The target is a transcriptional regulator from Actinomyces, the AbiEi antitoxin of a type IV toxin-antitoxin system, and the sequence used here may be a single domain of it. Its binding site consists mostly of loops, including the C-terminal tail, along with some strand and helix residues.

Target sequence: MNAAQPGPARLTSPPAPVIVITKETATLDNGPRHPERIDGLIRIASGIYTEAASWGTMAPRERHEVLIEAVRRIEQGTILIGASAAIAYGLPIVGMRLGRVEALRVSGQRSATTLLHRRHREGLTGISENQGLLLSSVADTVIDIARWGGLIPGVCAMDAALHEELCVWEEIQEALERLPAGSRGVRTARTALGLADKRSESPGESVSRVRQWQGRLPRPVLQYVLDVGGRVIRVDFFWAQINLVGEYDGRIKYDAASFGKDPRAVLLDEKDRQNDLEDLYGVKVRRWRWADAWYHDGAAMIERLVRAGLEQMPAPWPLRA

The starting design was a minibinder of 63 residues in three helices: DETVRFWQRQLGKMARFFRRRGQLEQFLRFLREEAKETSDPEYREVLEEFAREVEREIRRRRR

The two are predicted to dock like this:
């Protein structure tokens, strides 16, 4: 399975997408009666069309947001779950395929349409409303990402939810406890929760940490602040035992606002930052990219850290209870 | 036990780092937080033992 590096999470798309729905146009005085016959439209689900040019340039997450907007317009009362709820909350989706919109199956409903995939999901702690959509709670949502998507998708979603203060760790634990014993994927969700940490600020950092745990590296201190004579700098990963800084280099285009919540952050190019850390703060530095953390169980990242002096442990570090 | 000895070695290296920088209070907070959060009773015991030793060291230096 190849997973592209995730883009920044967003709660809403840029300008609202053009969506044409056959049922709506059939009842409008001035709407197109036969959208399937109009040049420049593409069918994205039964009776649902959008601009082909826009659709063709969209990433999978953006395409899914268009489908969610269609649900908002014509499937009112539908409760989104799993990856679809996560996208609506602005949470990252890492390593999961996006298809039809995932929804709660209520008794008597069909399991699927061309737009919706309905799943049984017992034990929801609550339903929230977000921008005109009904969603499983944040806690239920991130649990289901772990249950249905796996360990790394789950940790990425949980870290982001905790970091953005959409829920607290104990809420996820309580929601997990509401699931019936033996529910599919509960063990994976429990492991993900034990790894979850609100200090990870991006999916790349989350993936890196899971791989470091799986690879039996010592637990890093996350978002460590080095202070030398009043000069402060914040680093992604720190291993005090060998004076080592680890930095995840996402190479994702972010606007400056993406970095604006930490007034002590220093905007440095990669070379200047590494020089400052080594020269002014007296630490060793190792950097890695998405591919180093994602592929081959993170072997490239792990080897780089081991060569820097980290010792692999007999077992992964104990998880949070 | 090999795992316990590994933890003790790593924590000892960390203690030396924080001591050298005059930051043993920060290390004590780390040890206490980690002990509170961990699900492993053996790891918790090792962390708590280190925390008591670090606390005693801090108190001696304040005298």
């Amino acid at each position: 399975m190849n997973a592209a590096q995730p883009g920044p999470a967003r709660l809403t798309s840029p300008p609202a997408p053009v969506i044409v729905i056959t049922k709506e146009t059939a009842t409008l005085d001035n709407g197109p009666r036969h959208p399937e016959r109009i040049d420049g439209l593409i069918r994205i689900a039964s009776g649902i069309y959008t601009e082909a040019a826009s659709w063709g340039t969209m990433a999978p997450r953006e395409r899914h947001e268009v489908l969610i907007e269609a649900v908002r317009r014509i499937e009112q009362g539908t409760i989104l779950i799993g990856a679809s709820a996560a996208i609506a909350y602005g949470l990252p989706i890492v390593g999961m395929r996006l298809g039809r919109v995932e929804a709660l199956r209520v008794s008597g409903q069909r399991s699927a349409t061309t737009l919706l995939h309905r799943r049984h999901r017992e034990g929801l702690t609550g339903i929230s409303e977000n921008q005109g959509l009904l969603l499983s709670s944040v806690a239920d949502t991130v649990i289901d990402i772990a249950r249905w998507g796996g360990l790394i998708p789950g940790v990425c979603a949980m870290d982001a939810a905790l970091h953005e203060e959409l829920c607290v760790w104990e809420e996820i634990q309580e929601a997990l406890e509401r699931l019936p014993a033996g529910s599919r994927g509960v063990r994976t969700a429990r492991t993900a929760l034990g790894l979850a940490d609100k200090r990870s600020e991006s999916p790349g950092e989350s993936v890196s940490r899971v791989r470091q745990w799986q690879g039996r590296l010592p637990r890093p201190v996350l978002q460590y602040v080095l202070d030398v004579g009043g000069r402060v700098i914040r680093v992604d990963f720190f291993w005090a035992q060998i004076n080592l800084v680890g930095e995840y280099d996402g190479r994702i285009k972010y606007d400056a606002a993406s970095f604006g919540k930490d007034p002590r952050a220093v905007l440095l190019d990669e070379k200047d930052r590494q020089n400052d850390l080594e020269d002014l703060y007296g630490v060793k530095v190792r950097r890695w990219r998405w591919a180093d953390a994602w592929y081959h169980d993170g072997a490239a990242m792990i080897e780089r850290l081991v060569r820097a002096g980290l010792e692999q442990m007999p077992a992964p570090w104990p998880l949070r209870a | 036990d090999e795992t316990v000895r590994f933890w003790q070695r790593q924590l000892g290296k960390m203690a030396r780092f924080f001591r050298r920088r005059g930051q043993l209070e920060q290390f004590l907070r780390f040890l206490r937080e980690e002990a509170k959060e961990t699900s492993d009773p053996e790891y918790r015991e090792v962390l708590e033992e280190f925390a008591r030793e670090v606390e005693r060291e801090i108190r001696r230096r304040r005298r």

All the structures and outcomes described here were computed, so each gain or loss in binding is a prediction and not a measurement.

In the starting model, the binder's first helix ran along the site. Near its beginning, Phe6 lay against target residues Glu311 to Pro314, Trp7 rested on target Pro318, and Arg9 and Lys13 formed salt bridges with target Glu311. Farther along, binder Gln10, Met14, Phe17 and Phe18 faced the region around target Ala240 and Gln241. The second helix paired Glu34 with target Arg219, while binder Glu37 and Ser39 made backbone hydrogen bonds to the target's tail. Each round changed the current lead, the best design up to that point, and was judged against it.

Round 1 tried M14S, and predicted affinity was far lower. In the binder's first helix, Met14 had packed against target Ala240 and Gln241, but with serine there the binder could not be placed with confidence. Serine is much shorter and more polar than methionine, so it probably left that surface poorly covered. The starting design remained the current lead.

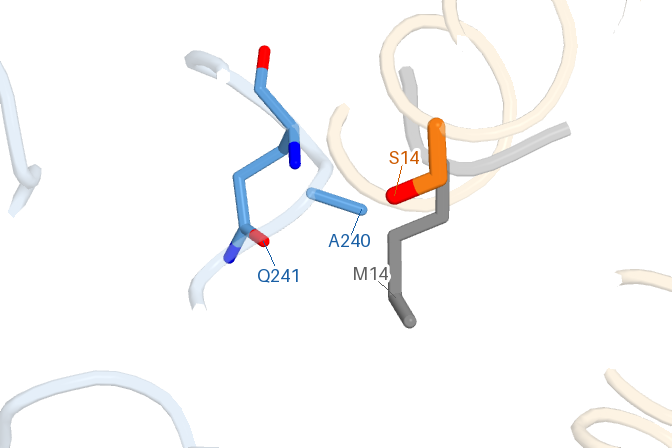
M14S beside target Ala240 and Gln241, with the old side chain in gray, the new one in orange and the target's residues in blue. In every panel, a dashed line is a polar contact in that particular model; the text goes by what most predictions agree on, which may be fewer bonds.

In round 2, T38N came out far behind in the prediction and was dropped. Binder Thr38, in the loop after the second helix, had only grazed target Pro318, Leu319 and Ala321, and the variant had no reliable pose. Such light contacts do not explain so large a loss. One possibility is that the branched threonine helped shape the loop, positioning its neighbors Glu37 and Ser39 to bond with the target's backbone.

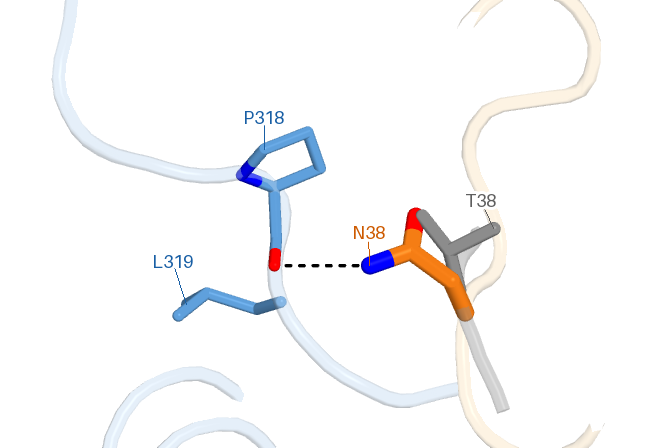
T38N with target Pro318 and Leu319.

Round 3 made the change M14K, which also gave a far lower predicted affinity. The methionine's packing on target Ala240 and Gln241 gave way to an uncertain placement of the whole binder. Lysine is long enough to replace methionine, but its charged tip is costly to shield from water, which suggests that reach alone was not sufficient here. Methionine stayed.

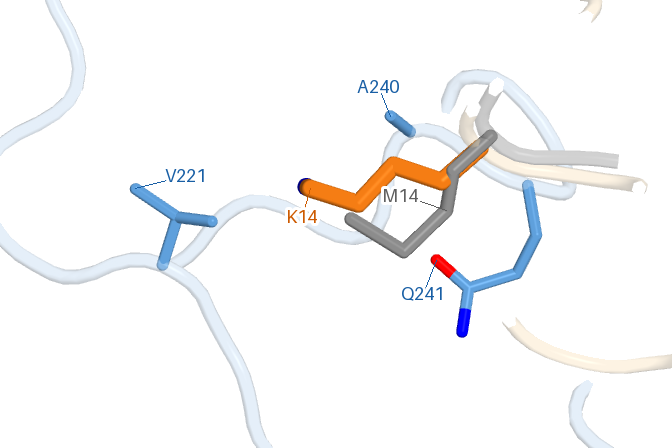
M14K laid onto the earlier design's pose, near target Val221, Ala240 and Gln241.

W7I, in round 4, fell far behind in the prediction. Binder Trp7, early in the first helix, had lain against target Pro318, and no convincing complex emerged with isoleucine. Proline rings pack well on flat aromatic faces, and a smaller, branched side chain probably could not supply that surface, despite being hydrophobic. The change was discarded.

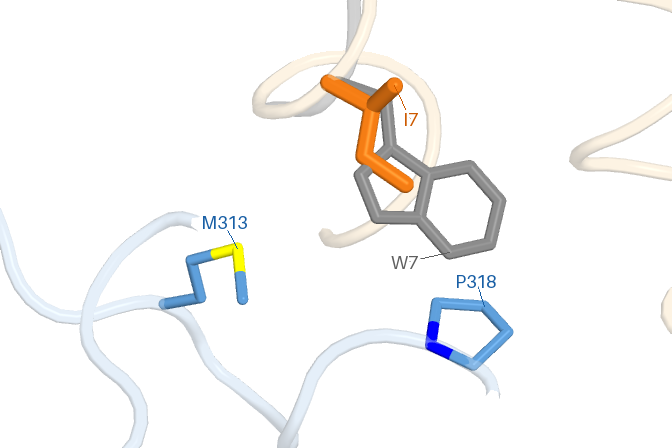
W7I with target Met313 and Pro318.

Round 5 tested M14Q, and predicted affinity was lower than for the current lead. Binder Gln14 kept the packing on target Ala240 and Gln241 and added a hydrogen bond to Gln241. Glutamine is uncharged and close to methionine in length, which may be why it cost less than serine or lysine. A new hydrogen bond does not always repay the cost of taking a polar group out of water, although the contacts alone did not explain this loss. The starting design was retained.

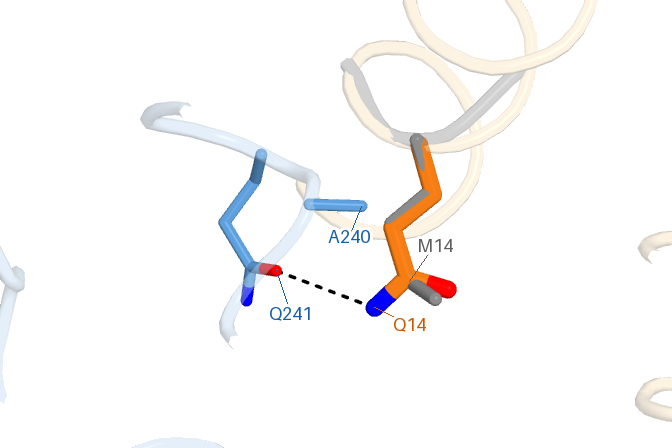
M14Q next to target Ala240 and Gln241.

With F18Y in round 6, the design came out ahead in the prediction. Binder Phe18, late in the first helix, had packed against target Tyr224 and Ala240, and Tyr18 met the same partners. Tyrosine preserves the ring and adds a hydroxyl, which may suit a partly exposed position, but no new hydrogen bond appeared to account for the gain. This variant became the current lead.

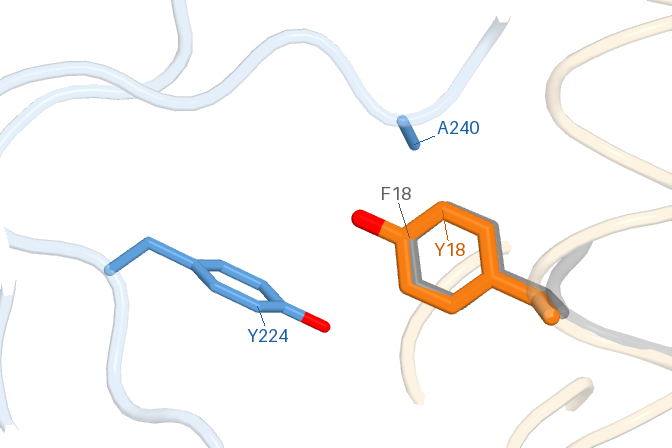
F18Y with target Tyr224 and Ala240.

Round 7 added Q10M, and predicted affinity was higher. In the first helix, binder Gln10 had made a hydrogen bond to target Gln241, whereas Met10 packed against both Gln241 and Pro218. Binder Phe6 also gained contact with target Pro218, while binder Lys13 lost its salt bridge to target Glu311. The extra nonpolar packing seems to have outweighed the polar interactions given up. The current lead now carried Q10M/F18Y.

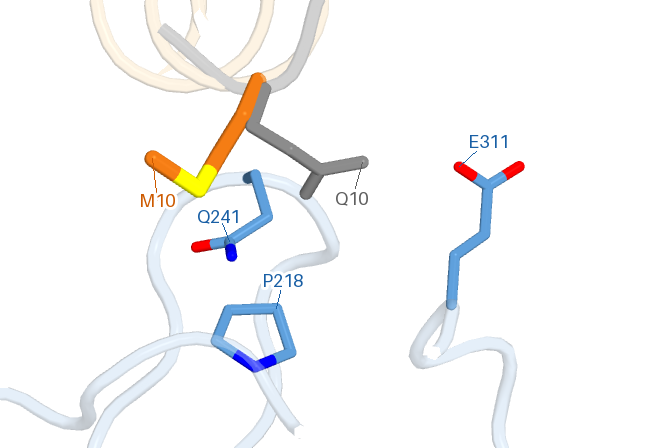
Q10M among target Pro218, Gln241 and Glu311.

Predicted affinity was far lower after T3D in round 8. Binder Thr3, near the start of the first helix, had only brushed target Pro314, yet the aspartate variant could not be placed reliably. A negative charge may be unwelcome near that nonpolar ring, but the faint original contact offered little evidence. Threonine was kept.

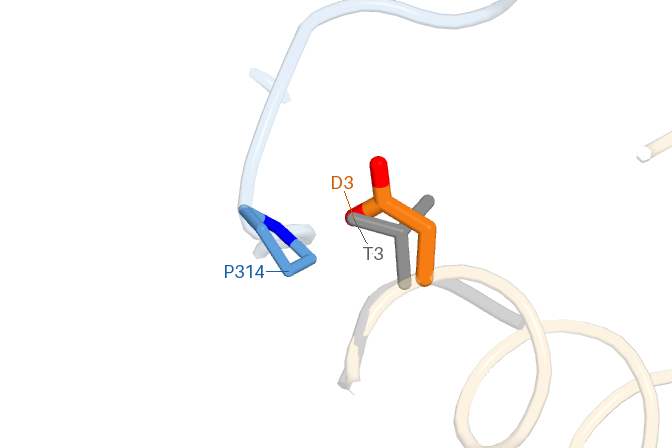
T3D laid onto the earlier design's pose, beside target Pro314.

Round 9 introduced F17H, which came out far behind in the prediction. From the first helix, binder Phe17 had packed against target Phe238, Ala240 and Asn243, and with histidine the binding arrangement became uncertain. Histidine is also aromatic, but it is smaller and much more polar, so this patch probably depended on a larger hydrophobic ring. The current lead stayed as it was.

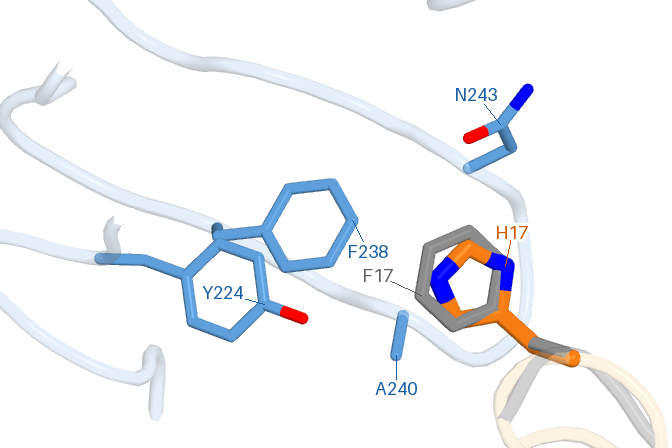
F17H laid onto the earlier design's pose, with target Tyr224, Phe238, Ala240 and Asn243.

Round 10 applied M14Q to the Q10M/F18Y design, and predicted affinity was higher. Where binder Met14 had packed against target Ala240 and Gln241, Gln14 packed against Gln241 and made a hydrogen bond to it. The same change had lost in round 5, so its value depended on the surrounding sequence. Position 10 lies about one helical turn away, and once it no longer bonded to target Gln241, a polar partner at position 14 may have become more useful. That remains an inference, because F18Y had also arrived in between. The current lead became Q10M/M14Q/F18Y.

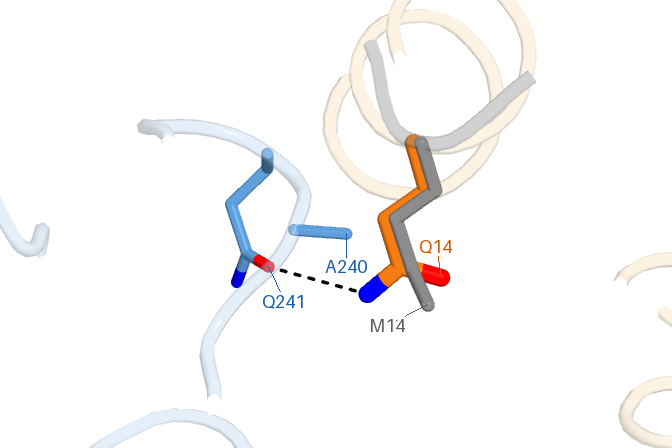
M14Q with target Ala240 and Gln241.

In round 11, Q14S left the design far behind in the prediction. Binder Ser14 still touched target Gln241, but its hydrogen bond now went to that residue's backbone, and the binder shifted. Binder Tyr18 gained a hydrogen bond to the backbone of target Ala240, binder Phe30 reached the same alanine, and binder Glu37 formed a salt bridge with target Arg199. Meanwhile, binder Phe17 came away from target Phe238 and Ala240, and binder Lys13 from target Gln241. As in round 1, serine was probably too short, and the new contacts apparently could not replace the lost packing. Glutamine was retained.

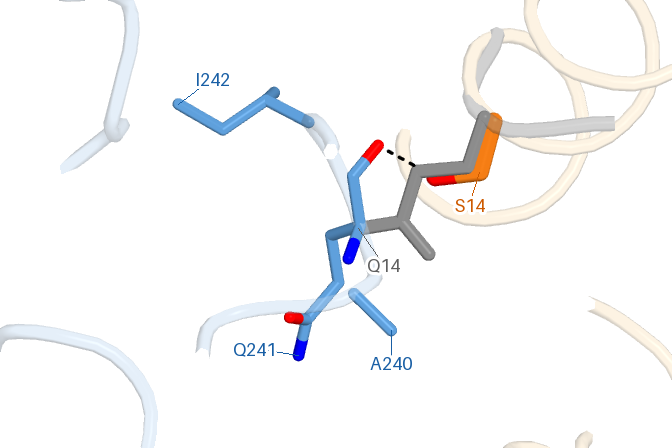
Q14S with the old binder laid onto the new pose, near target Ala240, Gln241 and Ile242.

R21F followed in round 12 and came out ahead in the prediction. Binder Arg21, at the far end of the first helix, had made only glancing contact with target Leu226, Val228 and Tyr281. Phe21 packed against Tyr281, and Phe30 in the binder's second helix gained contact with target Val221. This part of the target is largely hydrophobic, so an aromatic ring plausibly suited it better than a flexible, charged side chain. The change joined the current lead.

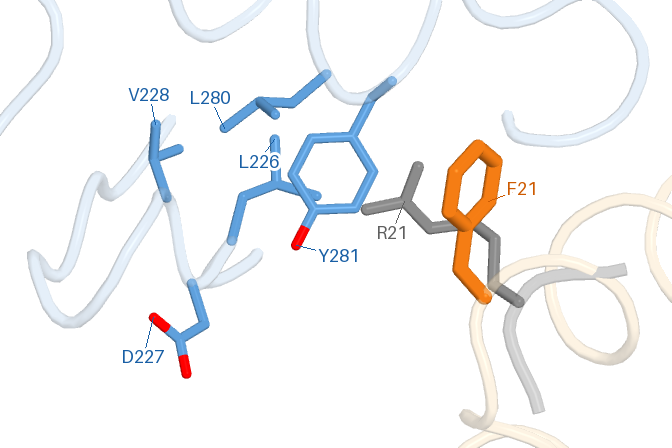
R21F with target Leu226, Asp227, Val228, Leu280 and Tyr281.

Round 13 tried T3D on this newer design, and predicted affinity was far lower. The light touch of binder Thr3 on target Pro314 disappeared, with Asp3 making no lasting contact, and binder Phe30 lost its packing on target Tyr224. Aspartate had now done badly in two backgrounds. Its charge may have disturbed the seating of the first helix, though the local contacts left the cause unclear. It was not carried forward.

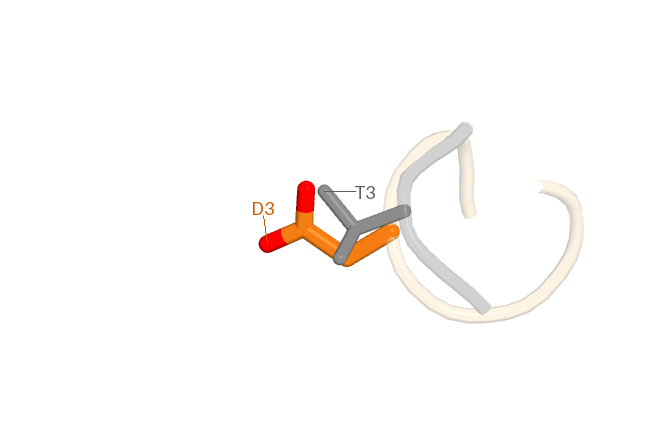
T3D with the old binder laid onto the new pose and no target residue close enough to be drawn.

For R59E in round 14, predicted affinity was about the same. Position 59 lies in the binder's third helix, where neither arginine nor glutamate made steady contact with the target. That probably explains why even a reversal of charge mattered so little. The current lead kept Arg59.

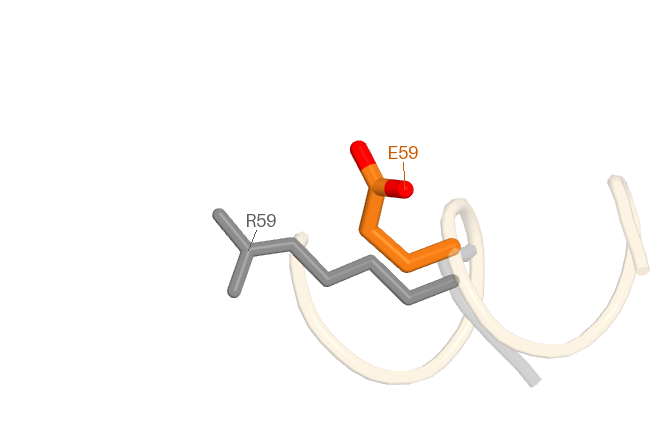
R59E, with no target residue near enough to be shown.

Round 15 made the change R63G, which came out roughly level in the prediction. The binder's C-terminal residue had no persistent contact with the target before or after, so removing its side chain presumably took nothing from the interface. The change was not adopted.

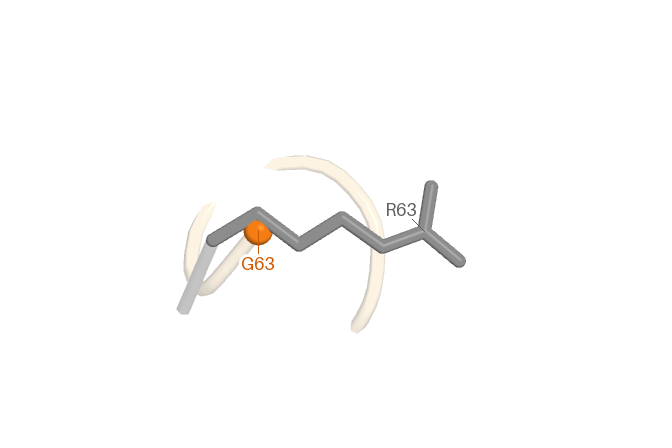
R63G, with no target residue within drawing distance.

The best design overall was Q10M/M14Q/F18Y/R21F, which had a confidently modelled interface and a far higher predicted affinity than the starting design.

Final sequence: DETVRFWQRMLGKQARFYRRFGQLEQFLRFLREEAKETSDPEYREVLEEFAREVEREIRRRRR

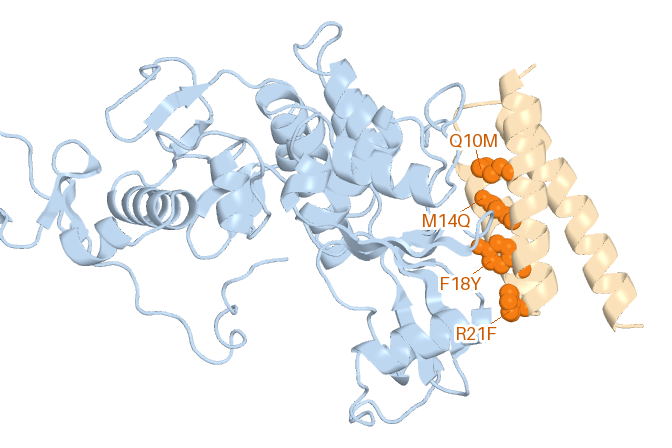
The whole final complex, with the target in pale blue, the binder in pale orange and the side chains that differ from the start as orange spheres.

For this target, the predictions favor a binder whose first helix presents a mostly hydrophobic face. At one end, binder Phe6 covers target Glu311 to Pro314, and a broad aromatic residue, Trp7, meets target Pro318. At the other end, they favor phenylalanine at binder position 17 against target Phe238 and Ala240, tyrosine at 18 against target Tyr224, and phenylalanine at 21 against target Tyr281. In the middle, methionine at binder position 10 reaches target Pro218, and position 14 does best with a fairly long, uncharged side chain beside target Gln241. Glutamine was preferred there only once Met10 and Tyr18 were present.

The modelled interface also includes contacts that no round tested directly. Binder Arg9, Glu34 and Glu37 form salt bridges with target Glu311, Arg219 and Arg320, respectively. Binder Phe30 packs against target Val221 and Tyr224, binder Asp40 and Tyr43 meet target Pro318, and the backbone of binder Glu37 and Ser39 pairs with the target's tail.

The predictions argue against serine or lysine at binder position 14, isoleucine at 7 and histidine at 17. They also disfavor aspartate at 3 and asparagine at 38, even though the threonines there touch the target only lightly. The changes at positions 59 and 63 made little difference, and all the predicted gains came from the face of the first helix that meets the target.